Variants of a minibinder against a fish S100 protein

The target is Protein S100 from Neopterygii, a group of ray-finned fishes, and the sequence used may represent a single domain. Its site is a largely hydrophobic surface formed by the N-terminal and C-terminal helices and a stretch from the middle of the chain, bordered by polar side chains.

Target sequence: MMESAIGVLVSQFKAYAGSDGSSDTLSKGEFRRLVTSELPNFVKNAGVPAVVDQLMSSLDENNDGELNFLEFWQLIGHLASKHGGFSQ

Starting binder, 73 residues in four helices: SNRTLAELYGMSDEELIEFLVRPIREYPGAAEVMVEFIDSTIAKVAGRSAEAARYLRAFKRLLRRAKRRVEAQ

The two are predicted to dock like this:
Amino acid sequence: MMESAIGVLVSQFKAYAGSDGSSDTLSKGEFRRLVTSELPNFVKNAGVPAVVDQLMSSLDENNDGELNFLEFWQLIGHLASKHGGFSQ
Amino acid sequence: SNRTLAELYGMSDEELIEFLVRPIREYPGAAEVMVEFIDSTIAKVAGRSAEAARYLRAFKRLLRRAKRRVEAQ
Repeated sequence: MMESAIGVLVSQFKAYAGSDGSSDTLSKGEFRRLVTSELPNFVKNAGVPAVVDQLMSSLDENNDGELNFLEFWQLIGHLASKHGGFSQ
Repeated sequence: SNRTLAELYGMSDEELIEFLVRPIREYPGAAEVMVEFIDSTIAKVAGRSAEAARYLRAFKRLLRRAKRRVEAQ
């Protein structure tokens, strides 16, 4: 079901968030690692370091220090929009 | 507010499509990056759980429906 699909994606997200079980947030380095590992076609075309650094500098609004799955989806969309400017 | 993963798990298919429509409408190319992430996840789980891979392929179908809804507007 769709609930199970979200659970699988959340598990993938959590694999990058850390191994101690108490870390449910993506740090700057963890987010960069996720993007480089899971989005190779995007990375090849986009120049990940500059785009990731720019997006990560805007992440400090999260009061509880956590990037939840919903915020993660927003960042993925934002990556495409920021670098999709080549096509625009 | 309790807008955690539990809220996502409670969504109907239509609610989930509308959840996907917003980023696709706002950020050109978002659907392509989301598909790439889903496909990478399928590649990692397919050898361990055919059921998880089937769920992710079904999720891709919802994503395609969301993309078509955006394109129809």

All structures and effects on binding described here were computed, and none has been tested by experiment.

The first step was Tyr55→Asp, and the resulting binder was predicted to bind far more avidly than the starting design. In the binder's fourth helix, the tyrosine had rested against target Met1, Ser4 and Ala5. Aspartate kept those neighbors and added hydrogen bonds to Ser4 and the backbone of Met1. A short, negatively charged side chain suits the beginning of a helix, where backbone amides lack partners, and this may explain the gain. The edit was carried forward.

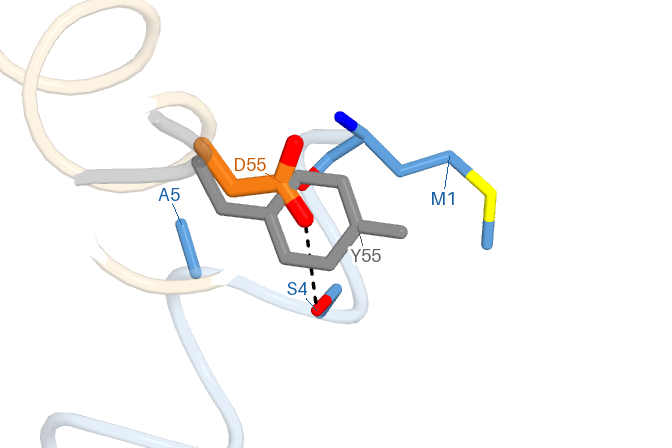
Tyr55→Asp beside target Met1, Ser4 and Ala5, with the old side chain in gray, the new one in orange and target residues in blue. These views use one predicted model apiece and draw its polar contacts as dashes; the text goes by what most predictions agree on, which may be fewer bonds.

Per the model, Tyr27→His/Phe37→Met probably lowered affinity sharply relative to the best design so far. Binder Tyr27, in a loop, had lain against target Gly77, His78 and Ser81, while Phe37, in the binder's third helix, sat among target Leu9, Gln12, Leu34, Glu38 and Phe72. The variant could not be placed reliably on the target. Giving up two large rings plausibly weakened the packing, but the loss could not be assigned to either edit.

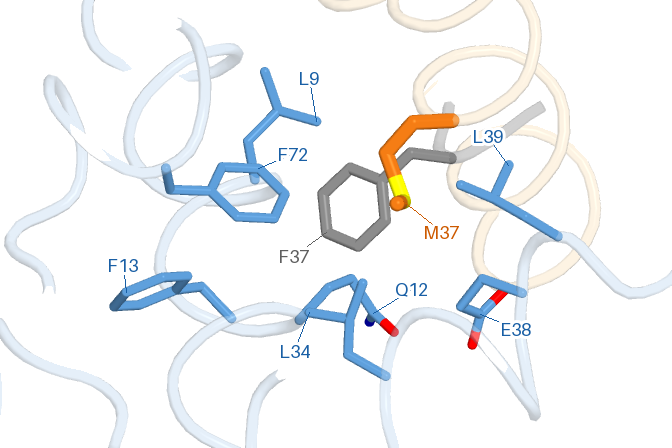
Phe37→Met with target residues including Leu9, Leu34, Leu39 and Phe72.

Swapped into the best design so far, Glu36→Leu impaired predicted binding. From the third helix, the glutamate had touched target Leu39 and Asn41, forming hydrogen bonds to the Asn41 side chain and the backbone of Asn41 and Phe42. Leucine cannot make these bonds and met target Phe86 instead, while binder Ile38 lost contact with target Trp73. Either the missing bonds or the altered packing could have been responsible.

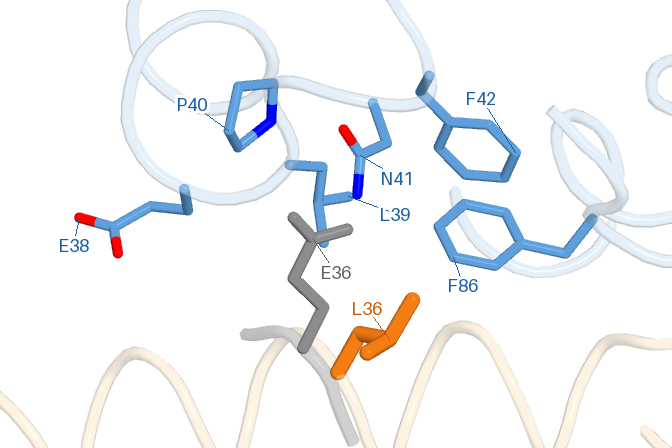
Glu36→Leu with target Leu39, Asn41, Phe42 and Phe86.

With Tyr27→Asn, the binder was expected to bind less avidly than the best design so far. Asparagine still reached target Gly77, His78 and Ser81, and even added a hydrogen bond to His78. Glycine leaves a flat patch on a helix, and a broad ring probably covers that patch better than a small amide does.

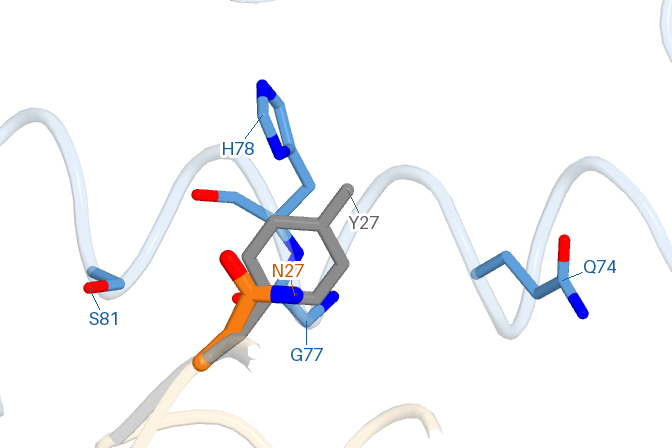
Tyr27→Asn with target Gln74, Gly77, His78 and Ser81.

The next step, Tyr27→Asn/Glu32→Asp, also lowered modeled affinity. Here the asparagine formed hydrogen bonds to target Ser81 and the backbone of Gly77. Binder Glu32 had touched target Phe86, whereas the shorter aspartate found no lasting partner. Elsewhere, binder Leu8, Tyr9 and Ile38 lost contact with target Ile6, Gly7 and Trp73, respectively. Again, new hydrogen bonds did not appear to make up for the ring, and the best design so far stayed unchanged.

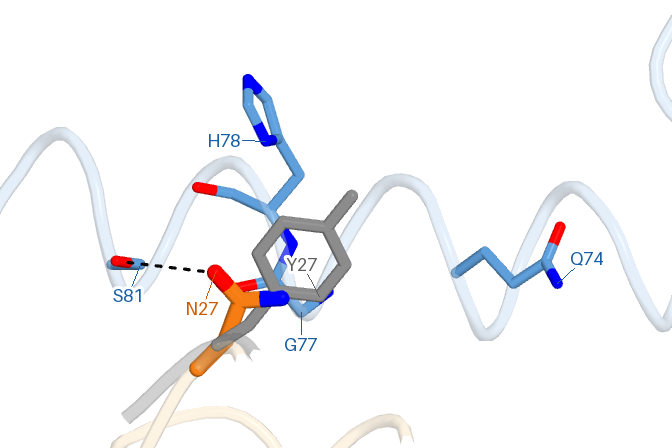
Tyr27→Asn, from the paired edit, with target Gln74, Gly77, His78 and Ser81.

Introducing Arg3→Val/Ile38→Val boosted predicted binding. Near the binder's N-terminus, the arginine had made no consistent contact, while valine settled against target Leu70. In the third helix, Ile38 had touched target Leu9 and Trp73, and the smaller valine kept only Leu9. Binder Thr41 also gained contact with target Gln12. The benefit could have come from the new hydrophobic contact, an easier fit at the center, or both. The two edits were carried forward together.

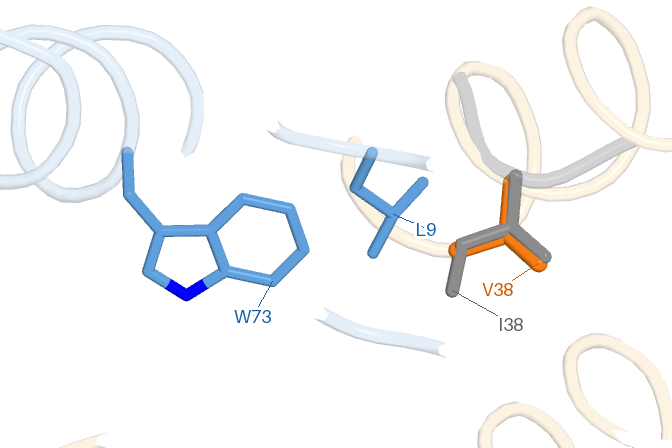
Ile38→Val with target Leu9 and Trp73.

The binder with Tyr9→Glu/Tyr27→Asn was predicted to bind far less avidly than this updated design. Tyr9, in the binder's first helix, had covered target Glu3, Ile6 and Gly7. Glutamate held none of them, perhaps because it offers little hydrophobic surface and shares the charge of Glu3. Binder Asn27 lacked the hydrogen bond that tyrosine now made to target His78, and some packing on target Trp73 and Ile76 disappeared too.

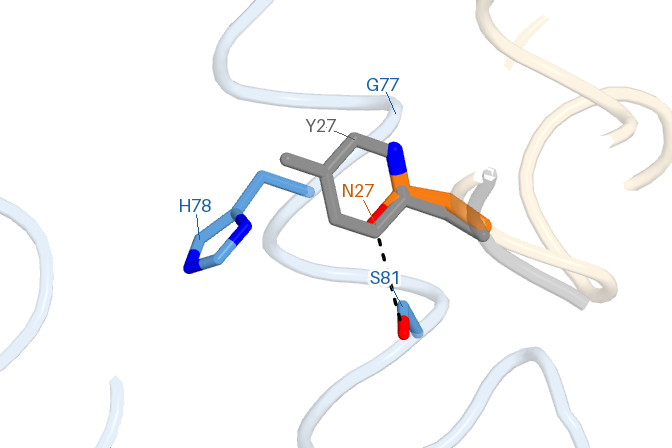
Tyr27→Asn with target Gly77, His78 and Ser81.

According to the model, Tyr9→Gly/Tyr27→Asn likewise caused a large drop in affinity. Glycine only grazed target Glu3 and Ile6, and it tends to destabilize helices. Binder Asn27 formed hydrogen bonds to target His78 and Ser81, but contacts with target Trp73, Ile76 and Tyr16 were lost. Both pairs that removed binder Tyr9 cost more than Tyr27→Asn had alone, which suggests that this ring mattered too, although the single edit was made in an earlier design.

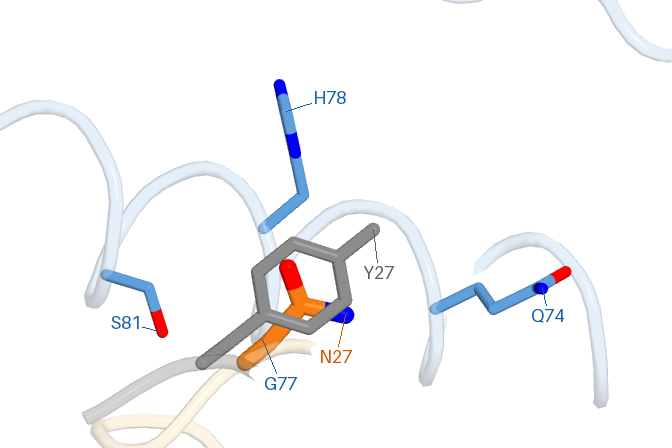
Tyr27→Asn beside target Gln74, Gly77, His78 and Ser81.

Placed in the best design so far, Thr41→Ile impaired computed binding. Both side chains reached from the third helix to target Leu9 and Gln12, but with isoleucine present, binder Phe37 lost its contact with Gln12. The extra bulk may have crowded this partly polar spot, though the contacts explain the result only weakly.

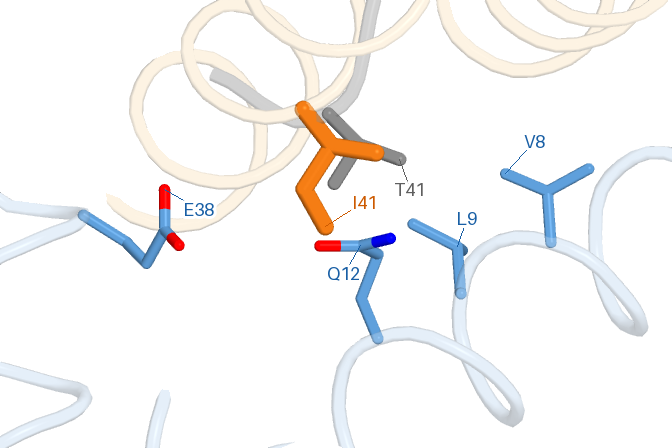
Thr41→Ile with target Val8, Leu9, Gln12 and Glu38.

The binder carrying Met34→Tyr was expected to bind more avidly than the best design so far. The methionine, in the third helix, had rested on target Trp73 and Ile76. Tyrosine kept both, extended to Gly77 and formed a hydrogen bond to the Trp73 backbone. Nearby, binder Pro28 gained a backbone hydrogen bond with target Ser81, and binder Val33 and Phe37 reached target Phe42 and Leu39, respectively, though a contact with target Glu38 and a hydrogen bond to target Tyr16 were lost. The ring probably helped by adding a polar anchor while preserving hydrophobic cover. This edit was kept.

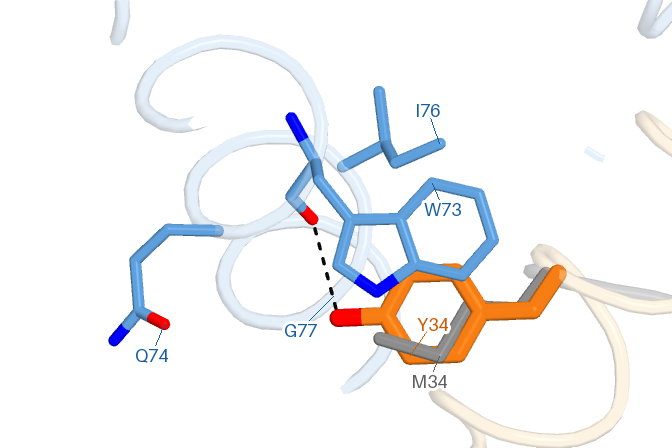
Met34→Tyr with target Trp73, Gln74, Ile76 and Gly77.

Per the model, Thr4→Tyr probably left affinity about the same. The threonine, in the binder's opening loop, had only brushed target Leu70, and tyrosine found no stable partner. Contacts around the binder's first helix shifted, with both gains and losses. A ring apparently offered little without a surface to lie on, and the edit was not kept.

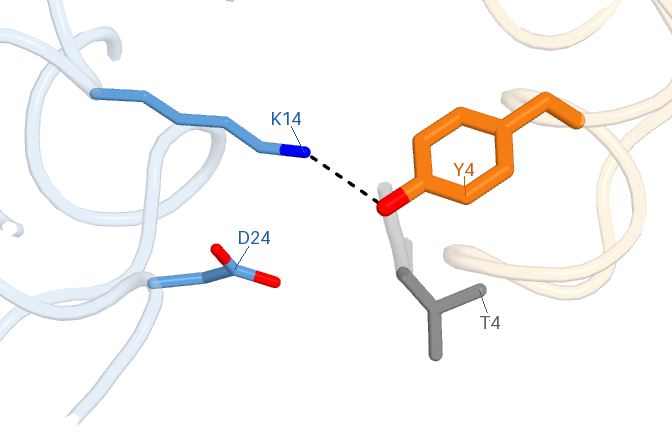
Thr4→Tyr, with the old binder laid onto the new pose and target Lys14 and Asp24 drawn.

Swapping in Ala58→Ile made little difference to predicted binding. In the fourth helix, alanine had scarcely reached target Met2, and isoleucine packed against it. However, binder Asp55 lost its hold on target Met1, and binder Phe59 lost target Ile6. The gain and losses may have canceled, and alanine stayed.

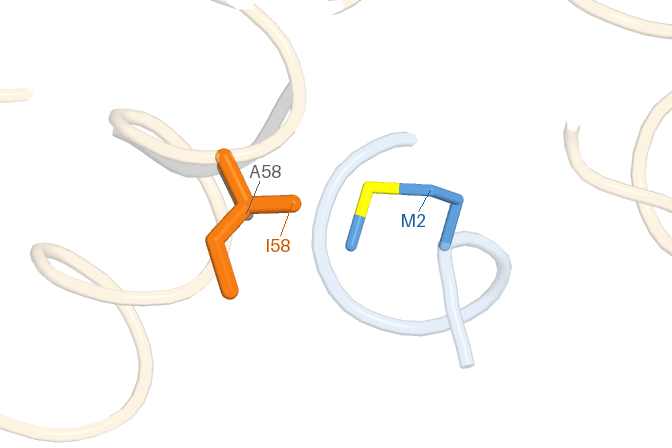
Ala58→Ile with target Met2.

With Phe59→Leu/Leu63→Glu, the binder was predicted to bind less avidly than the best design so far. From the fourth helix, Phe59 had spanned target Met2, Ala5, Ile6, Leu9 and Trp73, whereas leucine reached only Met2. Binder position 63 stayed at the fringe of target Trp73 with either side chain. The binder's first helix also lost packing, and its Asp13 came near the like-charged target Glu3. Loss of the ring seems the likeliest cause, although neither edit was tried alone.

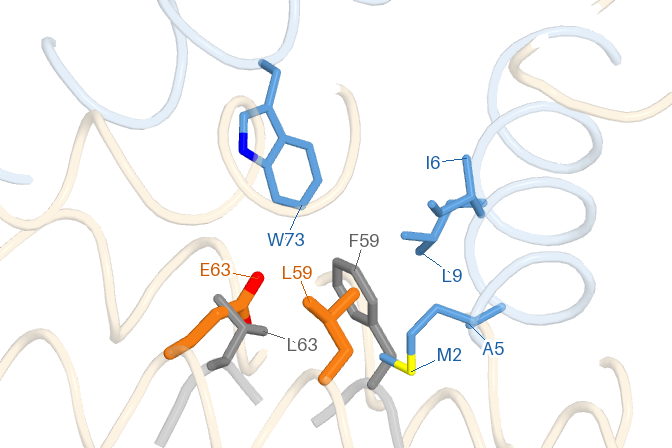
Phe59→Leu/Leu63→Glu with target Met2, Ala5, Ile6, Leu9 and Trp73.

In the model, Phe37→Ile/Thr41→Leu lowered affinity greatly. Binder Phe37 had filled the space among target Leu9, Gln12, Leu34, Leu39 and Phe72, with binder Thr41 a turn away against target Val8 and Leu9. No trustworthy bound arrangement emerged for the variant. Isoleucine may have underfilled the pocket while leucine crowded its edge, but there were no new contacts to confirm this.

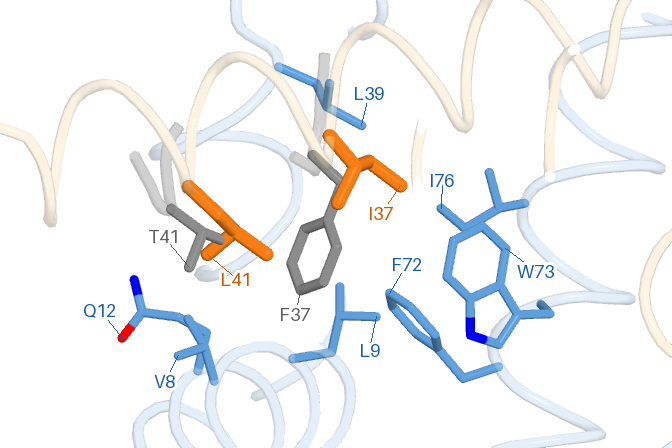
Phe37→Ile/Thr41→Leu with target residues including Val8, Leu9, Gln12, Leu39 and Phe72.

Introduced into the best design so far, Leu5→Phe/Phe37→Asp severely impaired predicted binding. Leu5, in the binder's first helix, had touched target Val10, and binder Phe37 had occupied its hydrophobic pocket. The variant's placement was again uncertain. Burying a carboxylate among leucines and a phenylalanine would be costly, though the larger side chain at binder position 5 may also have contributed.

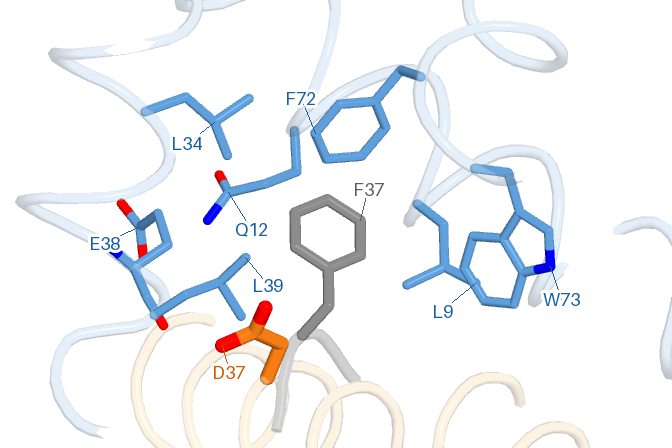
Phe37→Asp, with the variant laid onto the earlier design's pose, among target residues including Leu9, Leu34, Leu39 and Phe72.

The binder with Glu36→Ala was expected to bind about as avidly as the best design so far, and the edit was not kept. Alanine gave up the hydrogen bonds to target Asn41 and Phe42 and only skimmed target Glu38 and Leu39. Those bonds therefore seemed to add little, perhaps because water can replace them. The earlier loss with Glu36→Leu more likely reflected the leucine itself, although the two edits were made in different backgrounds.

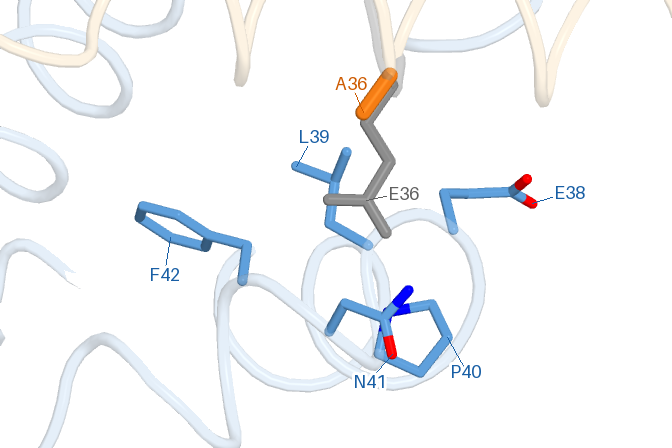
Glu36→Ala with target Glu38, Leu39, Pro40, Asn41 and Phe42.

The best design overall carried Arg3→Val/Met34→Tyr/Ile38→Val/Tyr55→Asp. It was predicted to bind far better than the start, and its interface was modeled with confidence.

Final binder sequence: SNVTLAELYGMSDEELIEFLVRPIREYPGAAEVYVEFVDSTIAKVAGRSAEAARDLRAFKRLLRRAKRRVEAQ

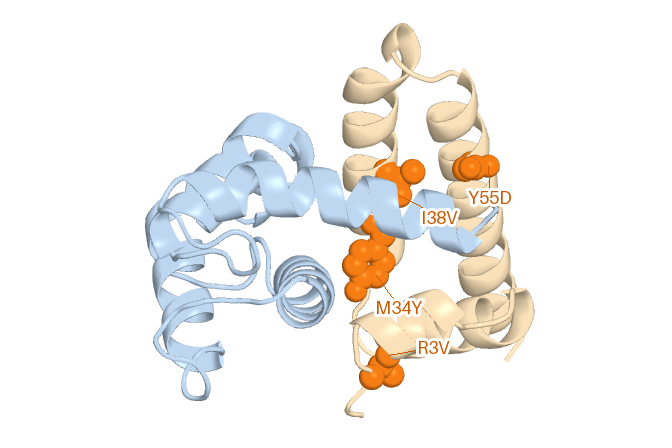
The whole final complex, with the target in pale blue, the binder in pale orange and the side chains that differ from the start as orange spheres.

For this target, the predictions favored broad aromatic packing with well-placed polar anchors. The clearest single gains came from binder Asp55 at the start of the target's first helix and binder Tyr34 against target Trp73, while tyrosine outdid asparagine at binder position 27, over target Gly77. Paired edits gave less direct support to binder Phe37 in the pocket around target Leu34 and Phe72, to binder Phe59 and Tyr9 along the target's first helix, and to valines at binder positions 3 and 38 taken together. Binder positions 4 and 58 tolerated the edits tried, and position 36 accepted alanine but fared worse with leucine. The predictions argued against a bulkier hydrophobic residue in place of binder Thr41, and against trading the interface rings for smaller or charged side chains, even where asparagine at position 27 offered new hydrogen bonds. The exception was binder position 55, where a short acid suited the target's N-terminus much better than a ring.